# Side-chain substitutions in an antibody Fv modelled against ribosomal protein L7/L12

## The starting design

The starting design was a 235-residue antibody Fv directed at the 50S ribosomal protein L7/L12 from Actinomycetes, possibly a single domain of it. All structures and outcomes below came from computation, and none was checked by experiment.

Target sequence: MADEYFLLVCDDVPHDVVLTDPGTRTLDVVHVIRRLTGLSLWHSKVLAVQVPAVILAGVPQEDAESAVTALRDAGAQAEARQQPEPDLLKP

Starting design: VH: EVQLVESGGGLVKPGGSLRLSCAASGFTFSSAYMHWVRQAPGKGLEWVSSISGISGTTYYADSVKGRFTISRDNSGNSLFLQMNSLRVEDTAVYYCARNYITIPYPSKNPKRLNWGQGTLVTVSS VL: QSVLTQTPSASGTPGQRVTISCSGSRSNIGSLRVYWFQQFPGAAPQLLIYRNNQRSSGVPARFSGSKSDTSASLAISGLRSEDEAHYYCAAGDKSKKQSVFGGGTKVTVL

This is the structural model for those sequences.
């Protein structure tokens, strides 16, 4: 599983960036995904066509909102979804 | 492997300025959340400043607001701390540190918090 | 001067359990996640525990973290000589929009 290390700075409930629809300008969306994630063009294409897709996980709210804006500007539908707090009673 | 190398420390008089650099490699720097943390000789850790990767939002400790500026050059994989109006109490080892952004696919980016080895800043007459 | 309060020292003999406390407030530990760092003499700090109770990669199971209300604890069971180090707690602070650290606890192995 992915290990998430996150030292919260401010209002830092982690958010996920979810692509729900790549829209009609799929190549523009793929390039945004590549810029945001650092993934290869191929893996970015996979994310763009396998919606709903988590593009980024566990990022600060302002970064999630910026990423959603970039995806929407490229013609996609995307959301910033707040992660639930971890359960302190479980390991 | 992830490497963070701080530089730019040295001896400076009170009121002076220094610019610290942190050269980063082994991860996707442009999306990484970056920090400066300092440790005065014989004392504990003190958070100084942070900058987010995507939005570029900056945060500062009260003790440095208005005097220090964090910045980054994503094309050059570098983090900076411009320190102005230095005071004796700014004397410390300054560490560069990163958080990472989790992505859904396997990646060559290591998934842990990393610290550099630090650069010493001495503010003394 | 540290925002989070830690006891300055703790000690034990090999094999004992040592517990380190970290006290904060509702705006930090009470609302956000706690992290623990281990620092050996002459070295940079390294992440030990993240998100209250998750061990970082390579950290032995004898290290465990917990939190309750506005306080957090790090426990070292089966203490070994290589555990002698400084330990720092950290968290974000919602009201300050900052990261905050404890003053550190020196663990001595007798």
């Amino acid at each position: 599983m992915a290990d998430e290390y996150f030292l919260l700075v401010c209002d830092d409930v982690p958010h996920d960036v979810v692509l729900t629809d790549p829209g009609t300008r799929t190549l523009d969306v793929v390039h945004v995904i590549r810029r945001l994630t650092g993934l290869s063009l191929w893996h970015s294409k996979v994310l763009a066509v396998q919606v709903p897709a988590v593009i980024l996980a566990g990022v600060p709210q302002e970064d999630a909102e910026s990423a959603v804006t970039a995806l929407r500007d490229a013609g996609a539908q995307a959301e910033a979804r707040q992660q639930p707090e971890p359960d302190l009673l479980k390991p | 492997e992830v490497q963070l190398v701080e530089s730019g420390g040295g001896l400076v008089k009170p009121g002076g300025s220094l610019r610290l650099s942190c050269a980063a490699s082994g991860f996707t720097f442009s999306s990484a959340y970056m920090h400066w943390v300092r440790q005065a000789p014989g004392k504990g850790l003190e958070w100084v400043s942070s900058i987010s990767g995507i939005s570029g939002t900056t945060y500062y400790a009260d003790s440095v607001k208005g005097r220090f500026t964090i910045s980054r050059d994503n094309s050059g994989n570098s983090l900076f701390l411009q320190m102005n109006s230095l005071r004796v109490e700014d004397t410390a080892v300054y560490y560069c540190a990163r958080n990472y952004i989790t992505i859904p696919y396997p990646s060559k980016n290591p998934k842990r918090l990393n610290w550099g080895q630090g650069t010493l800043v001495t503010v003394s007459s | 001067q540290s925002v989070l309060t830690q006891t300055p020292s703790a000690s034990g003999t090999p094999g004992q359990r040592v517990t380190i406390s970290c006290s904060g407030s509702r705006s930090n530990i009470g609302s956000l996640r706690v992290y623990w760092f281990q620092q050996f003499p002459g070295a940079a700090p390294q992440l030990l525990i993240y998100r209250n109770n998750q061990r970082s990669s390579g950290v032995p199971a004898r290290f465990s973290g917990s939190k309750s209300d506005t306080s957090a604890s790090l426990a070292i069971s089966g203490l070994r000589s290589e555990d002698e180090a400084h330990y720092y707690c950290a968290a974000g602070d919602k009201s300050k929009k900052q990261s905050v650290f404890g003053g550190g606890t020196k663990v001595t192995v007798l």

Residues are numbered sequentially along each chain, without an antibody numbering scheme. Binder residues are labelled heavy-chain or light-chain.

In the starting model, heavy-chain CDR-H2 lay against the target helix carrying Glu62 and Asp63. CDR-H3 formed a backbone hydrogen bond with target Ala57 and covered a largely hydrophobic surface that included Leu39, Val46 and Leu47. Both chains gripped the target's N-terminal segment from Asp3 to Cys10, and CDR-L2 reached Lys90 in its C-terminal tail. Each round was built on the running best and compared with it.

## CDR-H1 and the target's Leu36 to Gly38 stretch

Round 1 changed heavy-chain Thr28 to Phe in CDR-H1, where the threonine only grazed target Thr37 and Gly38. Relative to the starting design, predicted binding improved greatly, and the variant became the running best. The phenylalanine packed against target Leu36, Thr37 and Gly38. Because glycine leaves the backbone exposed, a broad, flat ring probably covered this helix end better than a short polar side chain could.

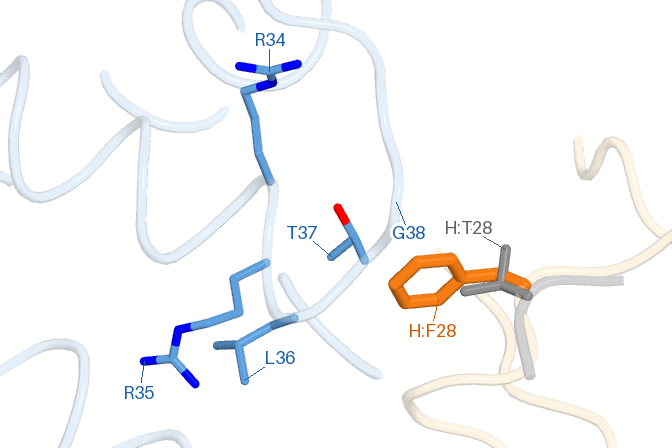
Heavy-chain Thr28 to Phe beside target Leu36, Thr37 and Gly38, with the old side chain gray, the new one orange and target residues blue. The close-ups each come from a single predicted structure, whose polar contacts are dashed; the text goes by what most predictions agree on, which may be fewer bonds.

Round 2 combined heavy-chain Phe28 to Ile with light-chain Ser57 to Arg in CDR-L2. The ring had covered target Leu36 to Gly38, and the serine's backbone had hydrogen-bonded to target Glu4. If made together, these substitutions would probably compromise binding severely, and they were dropped. The isoleucine kept Thr37 and Gly38 but missed Leu36, while the arginine only brushed Glu4. Either loss could have been responsible.

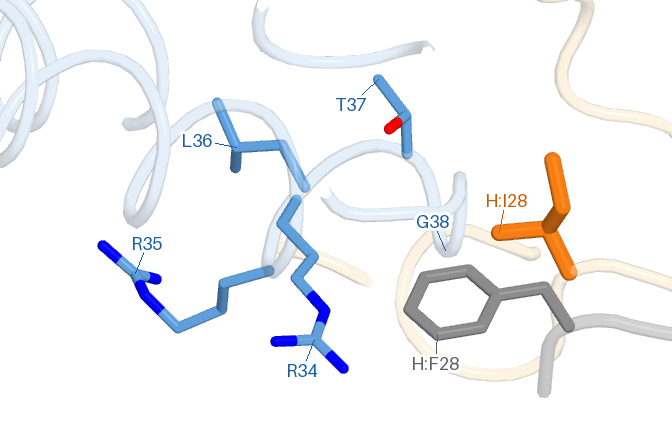
Heavy-chain Phe28 to Ile beside target Leu36, Thr37 and Gly38.

## CDR-H2, CDR-H3 and the light-chain flank

Round 3 paired heavy-chain Tyr105 to Arg in CDR-H3 with light-chain Asn53 to Leu in CDR-L2. The tyrosine had rested on target Val46 and Leu47, and the asparagine on target Pro91. The variant was expected to bind about as well as the running best and was not kept. The arginine hydrogen-bonded to and lay against target His43, and the leucine met target Leu88. The new contacts may have roughly offset the old ones.

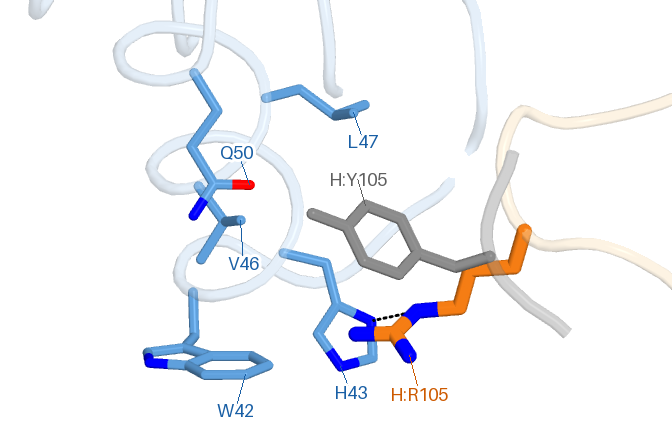
Heavy-chain Tyr105 to Arg near target His43, Val46 and Leu47.

Round 4 introduced heavy-chain Ile54 to Phe in CDR-H2 and light-chain Tyr50 to Trp in the framework. The isoleucine had packed against target Leu36, Asp63 and Ser66, with a backbone hydrogen bond to Asp63, and the tyrosine against target Glu4. The pair was predicted to be highly detrimental and was discarded. No reliable placement of the complex emerged, so new contacts could not be assigned. Both side chains had grown, making crowding a plausible but unconfirmed cause.

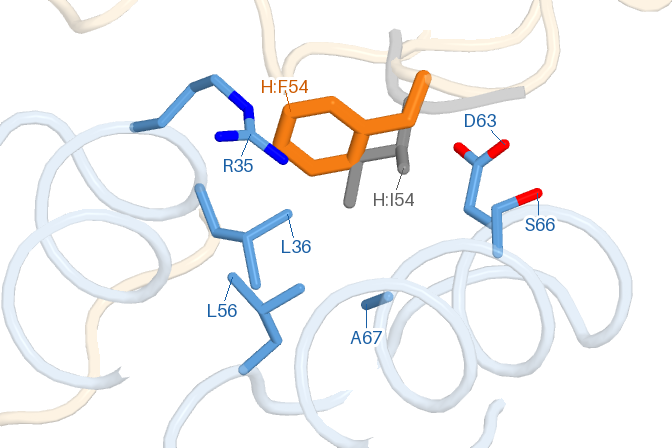
Heavy-chain Ile54 to Phe with target Leu36, Asp63 and Ser66.

Round 5 changed heavy-chain Asn99 to Gly in CDR-H3. The asparagine had packed against target Phe6 and hydrogen-bonded to its backbone. Modelled binding was preserved, and the running best stood. The glycine formed its own backbone hydrogen bond to Phe6, which may have compensated for the missing side chain.

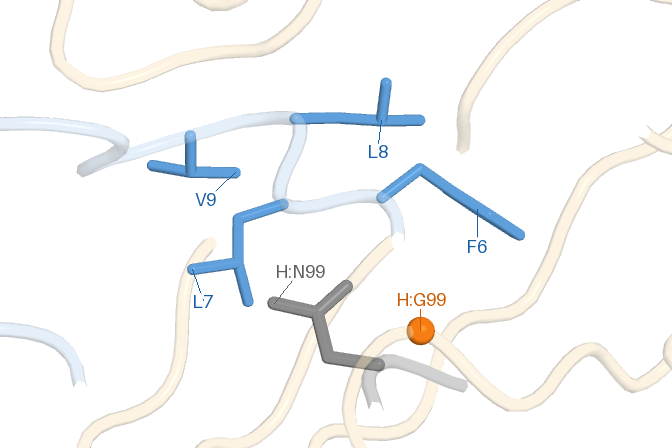
Heavy-chain Asn99 to Gly beside target Phe6, Leu7 and Leu8.

Round 6 combined heavy-chain Ser55 to Phe in CDR-H2 with light-chain Asn52 to Gly in CDR-L2. The serine had sat against target Glu62 and Asp63, hydrogen-bonding to Asp63 through both backbone and side chain, while the asparagine had no persistent contact. Computed binding deteriorated, and neither substitution was retained. The phenylalanine lay on target Asp63, Ser66 and Ala67 without those hydrogen bonds, and the glycine just reached target Leu88. Losing polar partners for a carboxylate was the likelier cause, though it was not isolated.

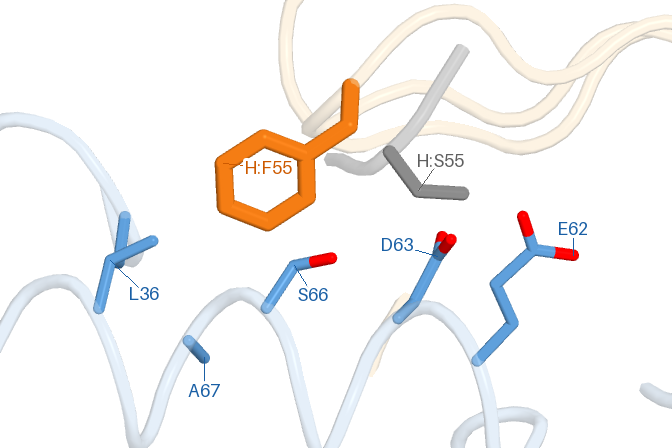
Heavy-chain Ser55 to Phe near target Glu62, Asp63, Ser66 and Ala67.

## CDR-L1, CDR-L2 and neighbouring heavy-chain contacts

Round 7 changed light-chain Arg33 to Lys in CDR-L1, where the arginine had packed against target Pro14. The prediction was that binding would probably be untouched, so the arginine stayed. The lysine formed a salt bridge with target Glu85 and a backbone hydrogen bond to target Asp12, while heavy-chain Thr57 lost its hold on target Glu62. Either long cationic side chain appeared to suit these acidic surroundings.

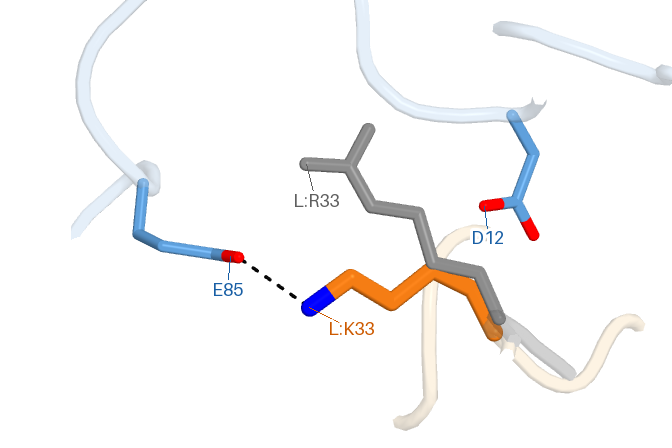
Light-chain Arg33 to Lys near target Asp12 and Glu85, with the old binder laid onto the new pose.

Round 8 paired heavy-chain Phe28 to Ile with light-chain Ser56 to Arg in CDR-L2. The ring had covered target Leu36 to Gly38, and the serine had hydrogen-bonded to target Glu4. The variant was expected to bind far less tightly than the running best and was set aside. The isoleucine again missed Leu36, although the arginine gained a salt bridge with Glu4. The substitution shared with round 2 pointed to loss of the ring, but both rounds also placed an arginine near Glu4.

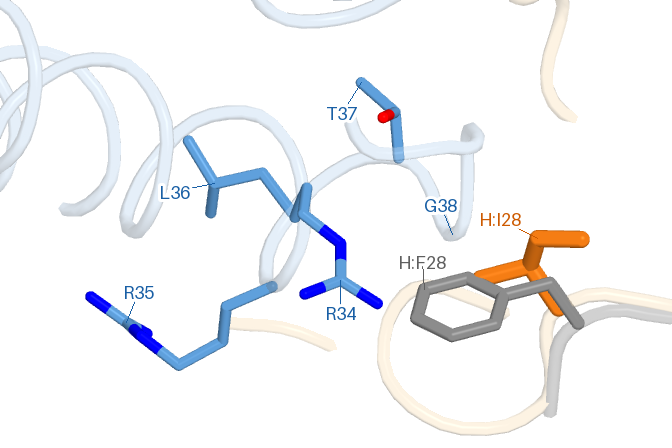
Heavy-chain Phe28 to Ile with target Arg34 to Gly38.

Round 9 changed light-chain Ser31 to Leu, at a CDR-L1 position with no lasting target contact. The substitution was predicted to be neutral and was not adopted. The leucine found no steady partner either, so its hydrophobic surface presumably had nothing to bury against.

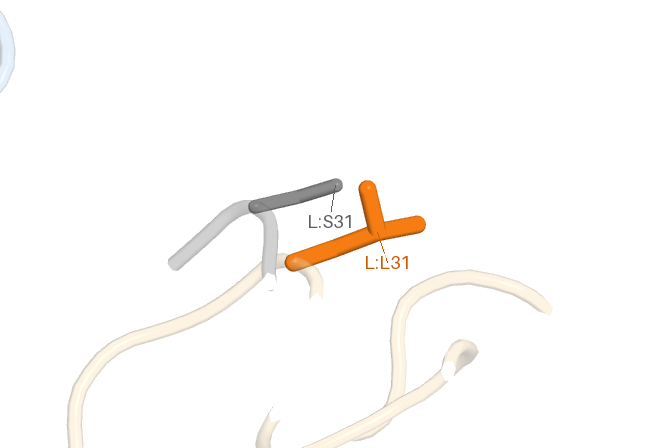
Light-chain Ser31 to Leu, with no target residue close enough to be drawn.

Round 10 combined heavy-chain Tyr59 to Arg in CDR-H2 with light-chain Asn53 to Ile. In the running best, the tyrosine hydrogen-bonded to target Glu62 and the asparagine touched target Pro91. Modelled binding was improved, and both substitutions entered the running best. The arginine packed against target Cys10 and formed a salt bridge with Asp11. The isoleucine lay against target Leu88, Lys90 and Pro91, and its light-chain neighbours Asn52 and Gln54 also gained contacts with this tail. Charge pairing and hydrophobic burial could each have contributed, and their effects were not separated.

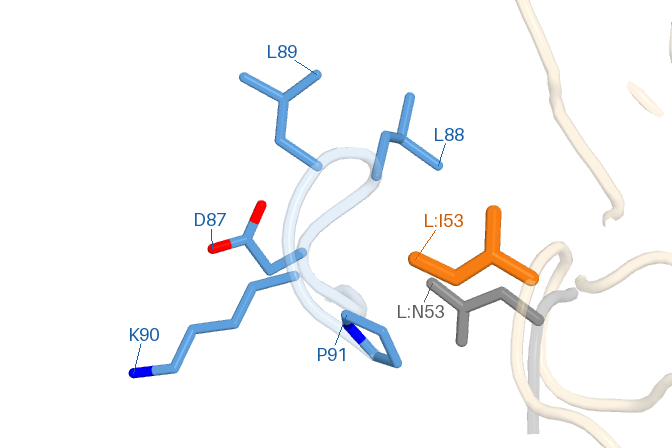
Light-chain Asn53 to Ile beside target Leu88, Lys90 and Pro91.

## The Glu62 helix and the CDR-H1 edge

Round 11 introduced heavy-chain Ser55 to Asp and light-chain Asp93 to Asn in CDR-L3. The serine had sat against target Glu62 and hydrogen-bonded to Asp63, whereas the light-chain aspartate only skimmed target Cys10 and Asp11. Relative to the running best, computed binding deteriorated sharply, and the pair was dropped. The new aspartate put negative charge close to Glu62 and Asp63, and the asparagine made no stable contact. Repulsion probably compounded the loss of hydrogen bonds already seen with phenylalanine, although light-chain Asn93 could not be ruled out.

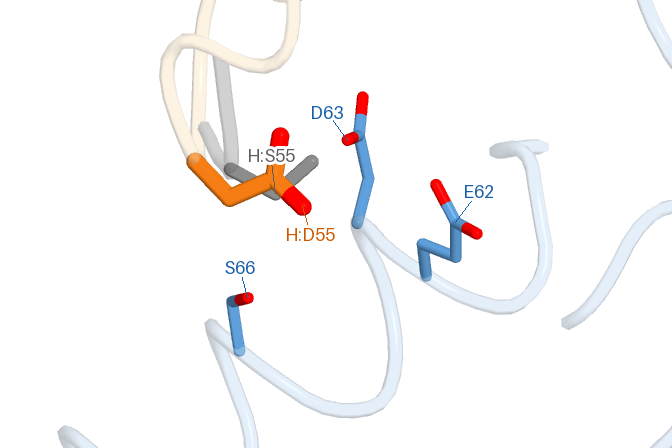
Heavy-chain Ser55 to Asp beside target Glu62, Asp63 and Ser66.

Round 12 paired heavy-chain Phe28 to Leu with heavy-chain Arg112 to Tyr in CDR-H3. The ring now rested on target Thr37 and Gly38, and the arginine had no regular contact. If both were made, predicted binding would be badly compromised, so neither was kept. The leucine touched the same residues as the ring, the tyrosine grazed target Glu4, and CDR-L1 lost packing with target Leu7, Val13 and Pro14. The local contacts did not explain the size of the decline, though a branched side chain may have been a poor substitute for a flat one.

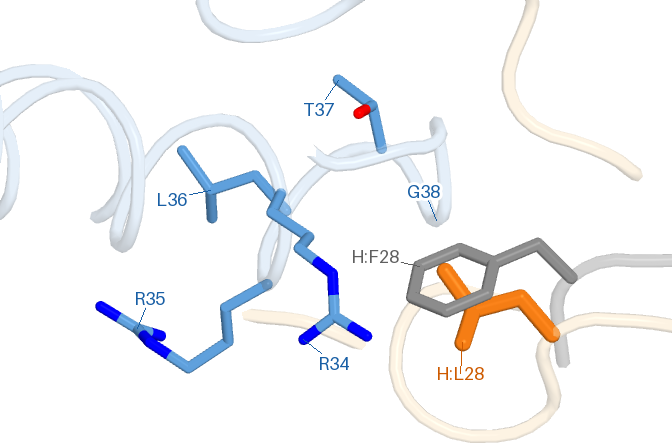
Heavy-chain Phe28 to Leu beside target Leu36, Thr37 and Gly38.

## The target's N-terminal segment and the surrounding loops

Round 13 changed heavy-chain Asn99 to Ser. In the current running best, the asparagine packed against target Leu7 and hydrogen-bonded to the backbone of Leu8. The variant was expected to bind less tightly and was not carried forward. The serine made only marginal contact with either residue, and light-chain contacts with target Lys90 and Pro91 thinned. Side-chain length alone could not account for this, since glycine had been tolerated in an earlier background, where it bonded through its backbone.

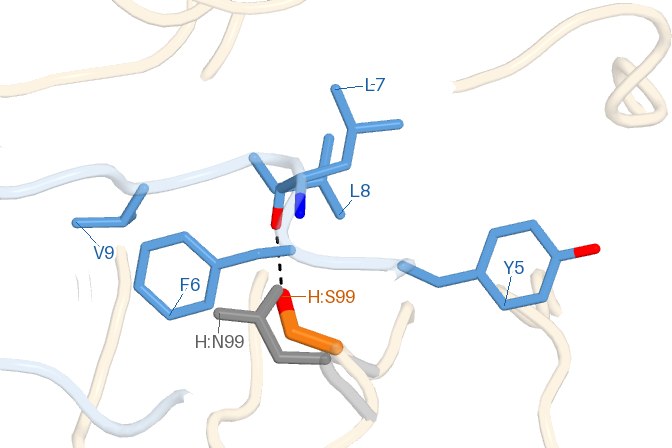
Heavy-chain Asn99 to Ser beside target Phe6, Leu7 and Leu8.

Round 14 combined heavy-chain Asn99 to Ser with heavy-chain Ile54 to Thr. The asparagine had engaged target Leu7 and Leu8, and the isoleucine had packed against target Asp63. The combination was predicted to be strongly detrimental and was discarded. This time the serine kept the asparagine's contacts and the threonine added a hydrogen bond to Asp63, so neither site showed an obvious defect. The decline exceeded that for the serine alone, suggesting that the smaller, more polar threonine carried a cost of its own.

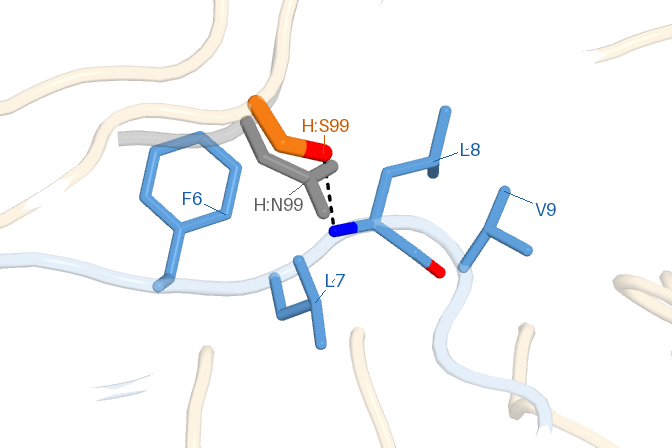
Heavy-chain Asn99 to Ser with target Phe6 to Val9.

Round 15 changed light-chain Arg51 to Lys in CDR-L2, where the arginine had packed against target Glu4 and Pro86. Modelled binding was essentially preserved, and the running best was unchanged. The lysine kept only Pro86, which suggested that this residue's contact with Glu4 contributed little.

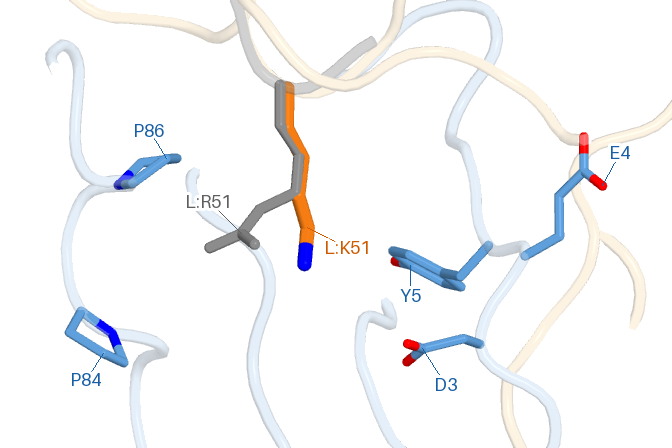
Light-chain Arg51 to Lys near target Glu4 and Pro86.

Round 16 combined heavy-chain Phe28 to Thr with heavy-chain Thr102 to Ser in CDR-H3. The ring had covered target Thr37 and Gly38, while the threonine had packed against target Met1 and Ala57 and formed a backbone hydrogen bond with Ala57. Computed binding deteriorated, and the pair was not kept. Heavy-chain Thr28 reached only Gly38. The serine held on to Ala57 and exchanged Met1 for target Asp3 and Tyr5, hydrogen-bonding to Asp3. Since the first substitution reversed round 1, loss of the ring was the likely cause.

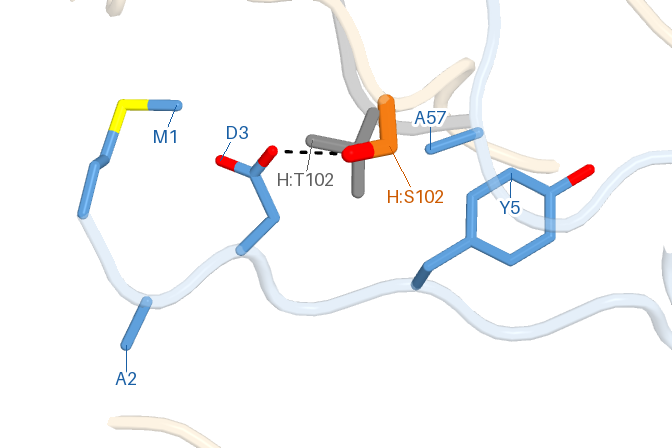
Heavy-chain Thr102 to Ser near target Met1, Asp3, Tyr5 and Ala57.

Round 17 paired heavy-chain Ile54 to Lys with heavy-chain Pro106 to Ala in CDR-H3. The isoleucine had packed against target Asp63, and the proline had no consistent contact. Made together, they were predicted to compromise binding severely and were dropped. The complex could not be placed with confidence. The lysine may have fitted poorly despite the nearby acid, or removing the proline may have loosened CDR-H3.

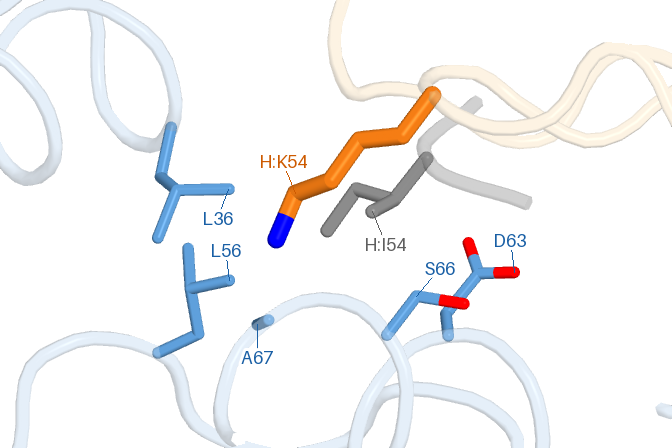
Heavy-chain Ile54 to Lys near target Leu36, Asp63 and Ser66, with the variant laid onto the earlier design's pose.

## The resulting complex

The best design overall came from round 10 and carried heavy-chain Thr28 to Phe, heavy-chain Tyr59 to Arg and light-chain Asn53 to Ile. It was predicted to bind far better than the starting design, although its modelled interface was only moderately confident.

Final design: VH: EVQLVESGGGLVKPGGSLRLSCAASGFFFSSAYMHWVRQAPGKGLEWVSSISGISGTTRYADSVKGRFTISRDNSGNSLFLQMNSLRVEDTAVYYCARNYITIPYPSKNPKRLNWGQGTLVTVSS VL: QSVLTQTPSASGTPGQRVTISCSGSRSNIGSLRVYWFQQFPGAAPQLLIYRNIQRSSGVPARFSGSKSDTSASLAISGLRSEDEAHYYCAAGDKSKKQSVFGGGTKVTVL

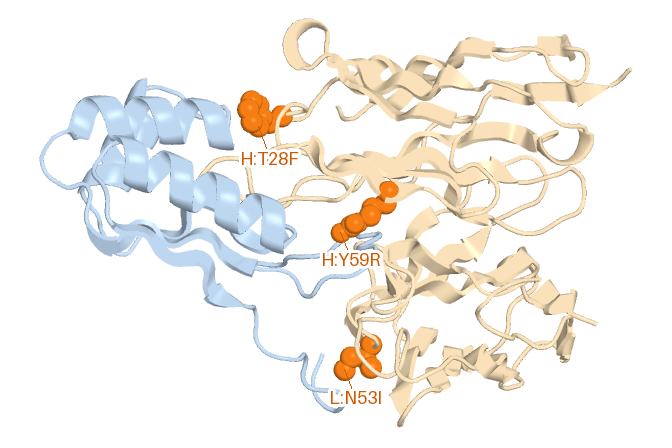
The whole final complex, with the target pale blue, the binder pale orange and side chains that differ from the start as orange spheres.

## What this target wants from a binder

The predictions most clearly favored an aromatic ring at heavy-chain position 28, over target Thr37 and Gly38. They also favored arginine at heavy-chain 59, opposite target Asp11, together with isoleucine at light-chain 53, against the Leu88 to Pro91 tail. Along the target's Glu62 helix they favored heavy-chain Ile54 and a small, uncharged hydrogen-bond donor at heavy-chain 55. Against target Leu7 and Leu8, heavy-chain Asn99 was preferred to serine. Arginine and lysine served about equally at light-chain 33 and 51.

The predictions argued against aliphatic or small side chains at heavy-chain 28, bulk or negative charge at heavy-chain 55, and aromatic, polar or cationic replacements at heavy-chain 54, although much of this evidence came from paired substitutions. An added salt bridge or hydrogen bond did not by itself ensure better predicted binding, and a hydrophobic side chain out of the target's reach brought no gain.